Scientist: An arginine sits on a strand in the middle of this site, with hydrophobic side chains nearby. The target is coenzyme PQQ synthesis D from Myxococcota: MSEPSEHATRYRRHPQTAGRIIDGQAFVVTADDNRLHTLNRSATRIWELASAGCTADDAAQMLTEHYAVEFEIARSDAEQCLADLATRRILVRD

The starting design is an 89-residue helical minibinder: NEEEEEERMIRILELKIKLTIFTLKVLKQRLERTRRKRRRLEKEGEGEEKERRLERREKDLQPMIRMLEDELEQLKRELRRRRRRRRRA

Predicted structure:
Amino acid sequence: MSEPSEHATRYRRHPQTAGRIIDGQAFVVTADDNRLHTLNRSATRIWELASAGCTADDAAQMLTEHYAVEFEIARSDAEQCLADLATRRILVRD
Amino acid sequence: NEEEEEERMIRILELKIKLTIFTLKVLKQRLERTRRKRRRLEKEGEGEEKERRLERREKDLQPMIRMLEDELEQLKRELRRRRRRRRRA
């Protein structure tokens, strides 16, 4: 029996994007809508993590390691960031 | 197939070029802003730690910009080369 996938939703970089990190920020182009994006520093770290795929828990753990933030807050922020990047087609859900 | 792969590579190059142009625009704007701040601090007298940080920022930005300008030219050359190959019947 397959387990519910929503608890372990994994995000990866959208295959129709190109990006690089310069000066501490990710610069990303999304081919589908031909848009250019700059990500803030925390979103950039999440985007880096998503290169190998990550869940909201993975991203939250990373945030607590780099910032003075409680895990519960980091988890909410990470989930919101991941969902936003997916809506903007910078990431995709597996 | 080989034709589909070539089209994919061309699209990737077009994206990389657009990305590189955008990144250069942002970095050049940052460099100009940094230079304006440094000139302002110099006129107002000795800067503090801010002057050293602005100097370091300028020294970091310049080689990044130069590197991306070189990369942009290489990407444009590769794109033109692939587009010439694609025009074959």

Colleague: That arginine is the target's R20, and both binder helices reach it. All the structures and binding changes here are computed predictions, not observations.

Scientist: What does L61Y do? In the binder's second helix, L61 only grazes target D23.

Colleague: It gives a better predicted binder and becomes the parent sequence. Y61 rests against D23 and hydrogen-bonds to it, while binder R57 loses its salt bridge there. The longer side chain and its hydroxyl probably suit that carboxylate better than leucine does.

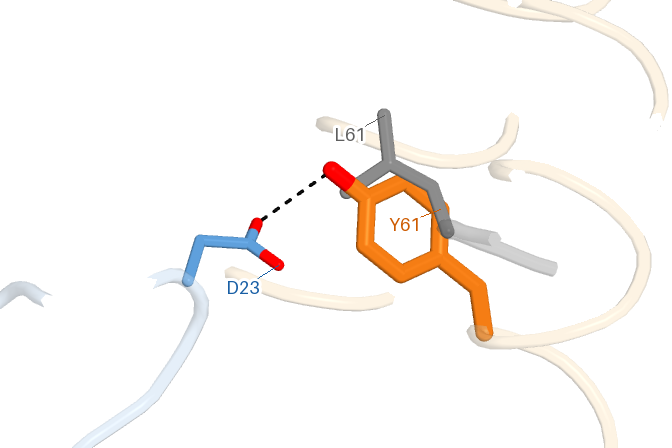
L61Y beside target D23, with the old side chain gray, the new one orange and target residues blue. In every panel, a dashed line is a polar contact in that particular model; only those that persist from model to model count as bonds in the text.

Scientist: And R11M+E71D? R11, in the first helix, brushes target Q16, and E71, in the second, forms a salt bridge with target R20.

Colleague: That variant is a poorer predicted binder. M11 packs against Q16 and D71 keeps the bridge, but binder T23 loses target F27. The shorter acid may pull the helices out of position, though either mutation could be responsible.

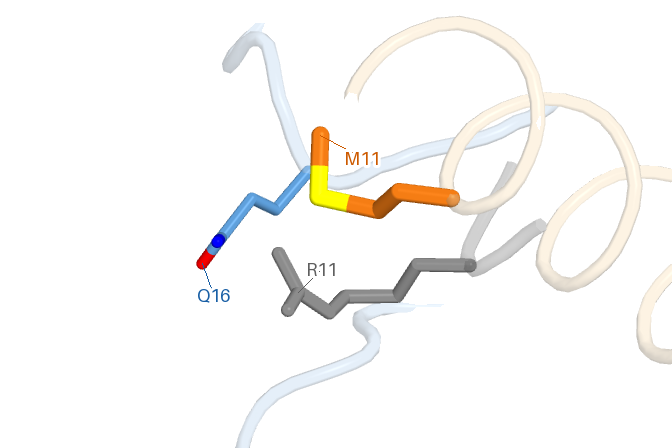
R11M with target Q16.

Scientist: What about L19F+L27V, both in the first helix? L19 lies over target A18, G19, R20, F27 and V29, and L27 touches target I22.

Colleague: The result is a far poorer predicted binder, with no reliable placement on the target. Phenylalanine may be too bulky for that snug spot, or valine too short to reach I22.

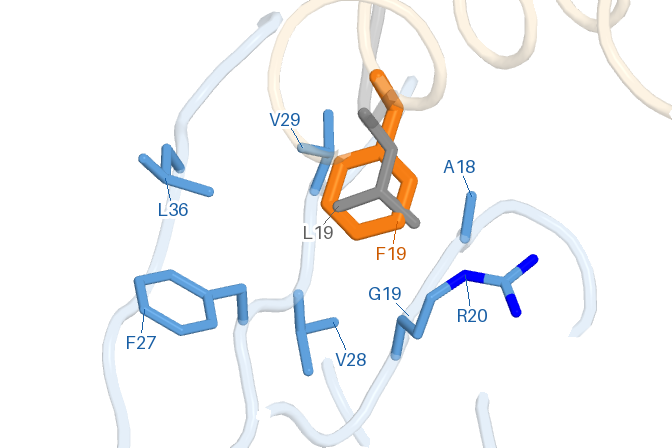
L19F among target A18, G19, R20, F27, V28, V29 and L36.

Scientist: Suppose E71I alone replaces the glutamate paired with target R20.

Colleague: Then we have a much poorer predicted binder, whose position is uncertain. Isoleucine cannot balance the arginine's charge, which suggests the salt bridge helps anchor the complex.

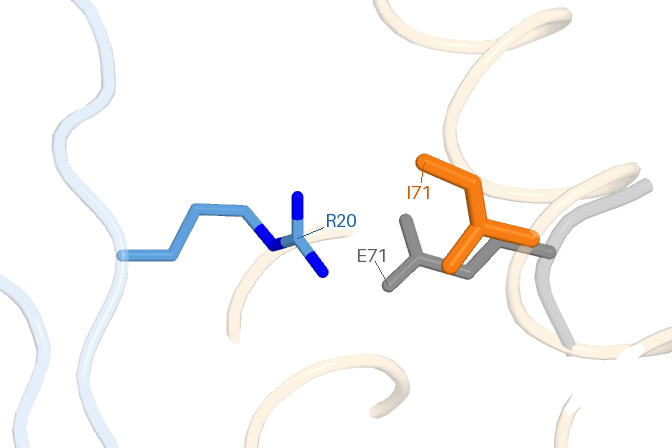
E71I near target R20, with the variant overlaid on the earlier design's pose.

Scientist: How does E7K+M64D fare? Neither E7, in the first helix, nor M64, in the second, has a lasting target contact.

Colleague: It comes out a poorer predicted binder. K7 stays clear and D64 just reaches target I22. Binder T23 loses its packing with target R20 and I22, and binder L15 loses target T17. A charge beside hydrophobic I22 may be unwelcome, but D64 is not tested alone.

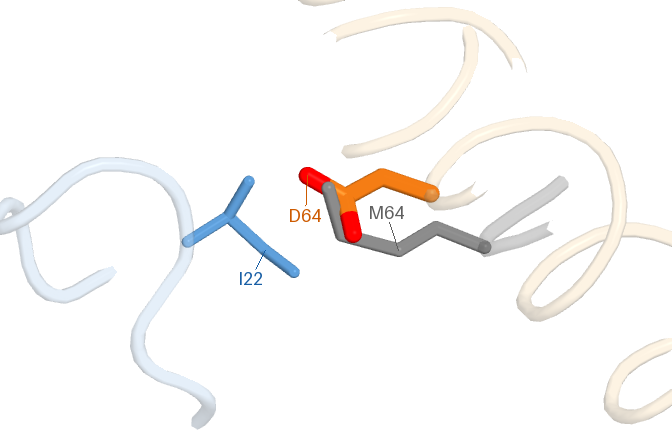
M64D near target I22.

Scientist: And Y61K+E71Q? Y61 hydrogen-bonds to target D23, and E71 pairs with target R20.

Colleague: This is a far poorer predicted binder, and no convincing complex emerges. Glutamine has glutamate's length without its charge, which fits a need for the salt bridge, although losing the tyrosine could also matter.

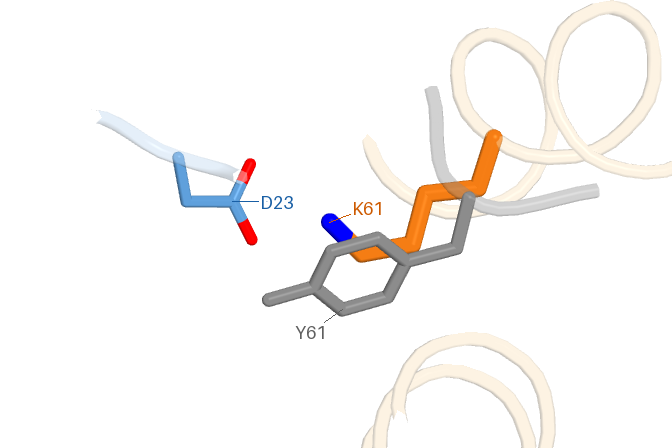
Y61K beside target D23.

Scientist: What happens with V26I+R30K in the first helix? V26 packs against target F27, while R30 bridges to target D23 and hydrogen-bonds to target Q25.

Colleague: They make a better predicted binder, now the parent sequence. K30 keeps the D23 bridge and leans on target I22, and binder T23 gains a hydrogen bond to target R20. I26 hardly reaches F27. Lysine may serve the acid and the hydrophobic patch at once, but the mutations' effects can't be separated.

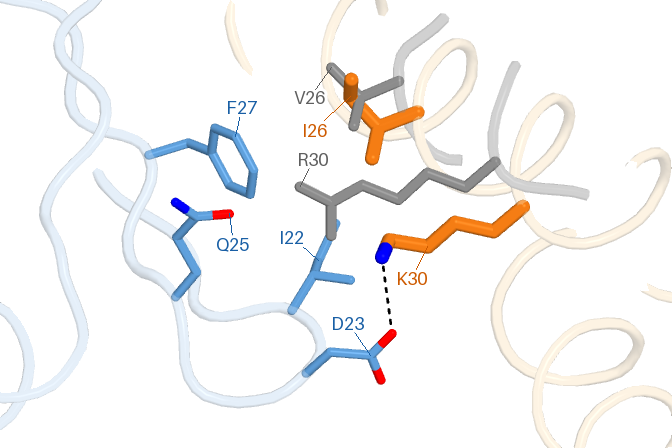
R30K and V26I with target I22, D23, Q25 and F27.

Scientist: Consider I26E+E71D. I26 skims target F27, and E71 still holds target R20.

Colleague: That is a much poorer predicted binder, lacking a dependable pose. D71 could form the bridge in the earlier variant, so a charge next to F27's ring may add to the cost of a shorter acid.

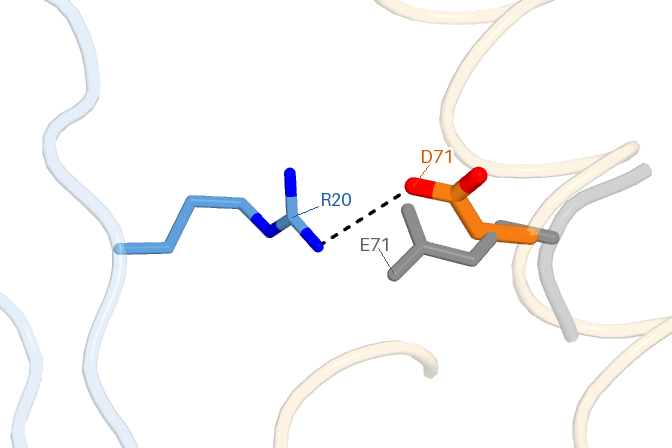
E71D beside target R20.

Scientist: And T20E? The binder's T20, in the first helix, hydrogen-bonds to the target's R20.

Colleague: Despite the opposite charges, it yields a far poorer predicted binder with no settled placement. Glutamate may crowd the arginine or compete with binder E71 for it.

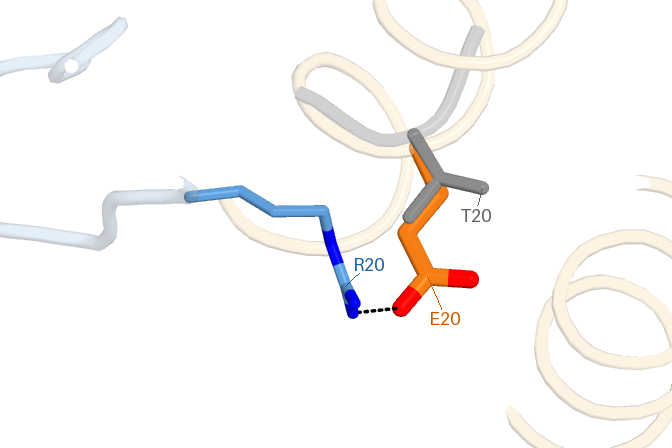
T20E beside target R20.

Scientist: What of R8I+L68F? R8, early in the first helix, grazes target Q16, and L68, in the second, packs against target R20.

Colleague: The pair makes a much poorer predicted binder, and how it would dock is unclear. I suspect the ring crowds R20, though R8I could contribute.

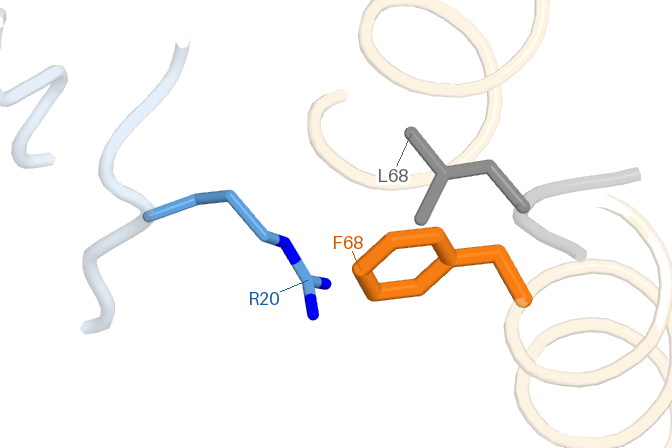
L68F beside target R20.

Scientist: How about K37R? K37 lies farther along the first helix, without a persistent target contact.

Colleague: It is an essentially unchanged predicted binder, so the parent sequence stays. R37 also makes no steady contact, which probably explains why exchanging positive side chains matters little.

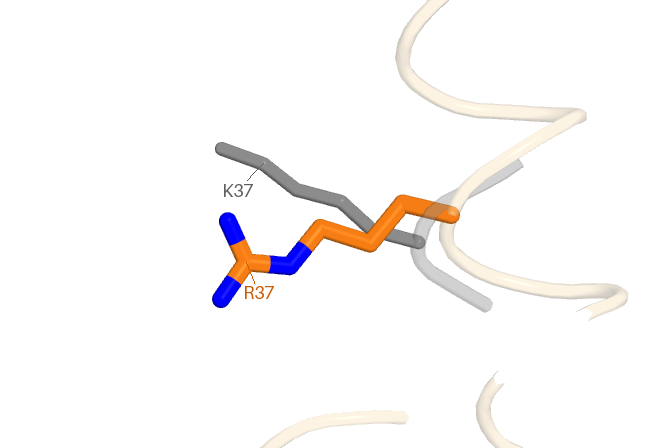
K37R, with no target residue close enough to draw.

Scientist: And I12L+L15A in the first helix? I12 brushes target Q16, while L15 packs against target Q16, T17 and A31.

Colleague: Here we get a far better predicted binder, which becomes the parent sequence. L12 covers Q16 and T17, and A15 sits against target V29 and A31. Binder R8 packs against Q16 and gains a backbone hydrogen bond with it, and binder K16 reaches target A18. Binder K18 gives up a hydrogen bond to target N34, as does binder T20 to target R20. The small alanine may let the helix settle closer, though the credit belongs to the pair.

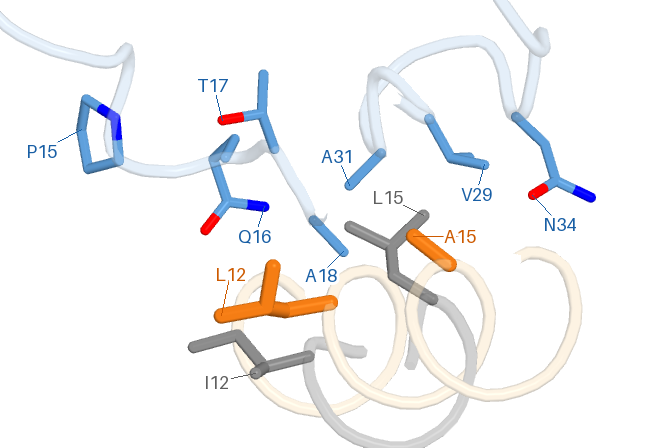
L15A and I12L with target P15, Q16, T17, A18, V29, A31 and N34.

Scientist: What does E71W do in place of the salt bridge to target R20?

Colleague: A far poorer predicted binder results. Tryptophan can stack with arginine, but W71 finds no stable contact. Binder T23 loses target F27, and binder L27 and K30 lose target I22. The bridge seems to steady the neighbouring packing too.

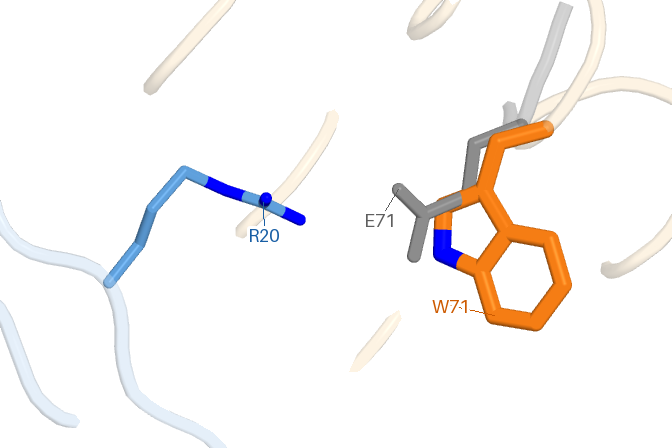
E71W near target R20.

Scientist: And L19Y+Y61R? L19 still covers target A18, G19, R20, F27 and V29, and Y61 hydrogen-bonds to target D23.

Colleague: That variant is a much poorer predicted binder. R61 makes a salt bridge with D23, but Y19 loses F27 and V29, and binder T23 lets go of R20. As with phenylalanine, a ring at 19 may fit badly, though neither is tested alone.

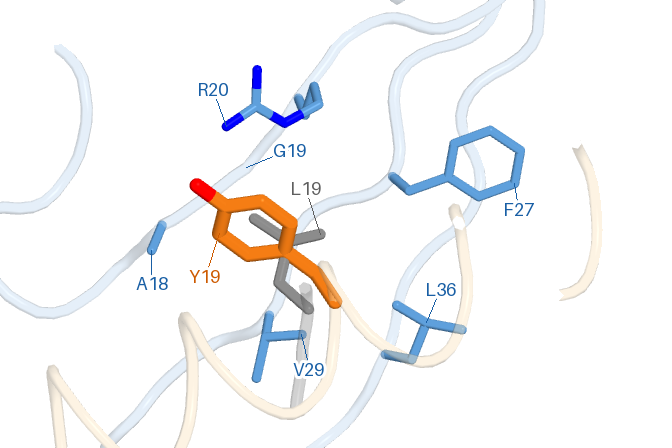
L19Y among target A18, G19, R20, F27, V29 and L36.

Scientist: What about R8T? R8 now packs against target Q16 and shares a backbone hydrogen bond with it.

Colleague: As a predicted binder it is about the same, and it isn't carried forward. T8 keeps both interactions, although binder L12 loses target T17. Arginine's length appears dispensable.

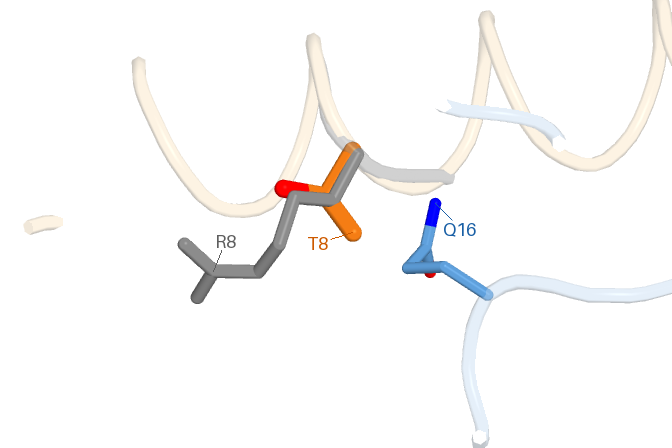
R8T beside target Q16.

Scientist: And R8E, reversing the charge at that contact with target Q16?

Colleague: It too is a comparable predicted binder, and R8 stays. E8 preserves the packing and the hydrogen bond. A contact involving backbone presumably cares little about side-chain charge.

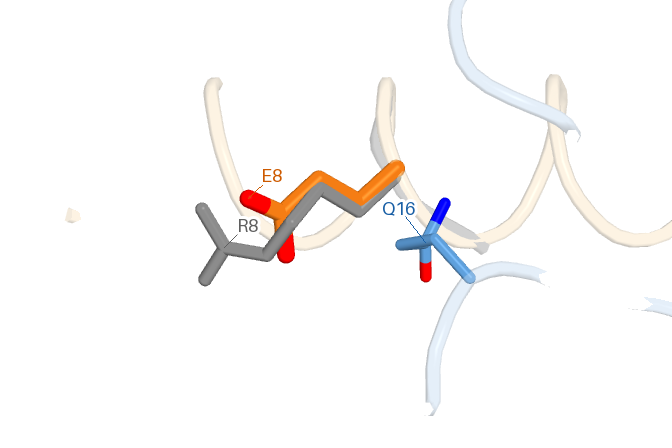
R8E beside target Q16.

Scientist: Which design is best overall?

Colleague: The one carrying I12L+L15A+V26I+R30K+Y61 in place of L61, a far better predicted binder than the start, with a confidently modelled interface: NEEEEEERMIRLLEAKIKLTIFTLKILKQKLERTRRKRRRLEKEGEGEEKERRLERREKDYQPMIRMLEDELEQLKRELRRRRRRRRRA

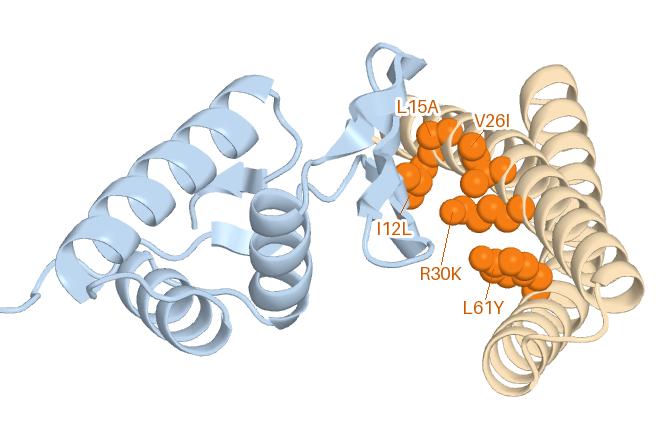
The whole final complex, with the target pale blue, the binder pale orange and side chains that differ from the start as orange spheres.

Scientist: So what does this target want from a binder?

Colleague: The predictions favor surrounding target R20 with a glutamate at binder position 71 for the salt bridge, leucines at 19 and 68 for packing, and a threonine at 23 for a hydrogen bond. Binder L19, F22, T23 and L27 cover the hydrophobic surface around target I22, F27, V29 and L36. Target D23 is served by a tyrosine at 61 and a lysine at 30, the latter introduced together with I26. Toward target Q16 and A31, leucine at 12 with a small alanine at 15 is favored, while position 8 accepts threonine or either charge.

The predictions argue most clearly against a hydrophobic replacement for binder E71 and against glutamate at binder position 20. With less certainty, since these come from paired mutations, they also disfavor aspartate or glutamine at 71, aromatic rings at 19 or 68, acids at 26 or 64, and positive side chains at 61.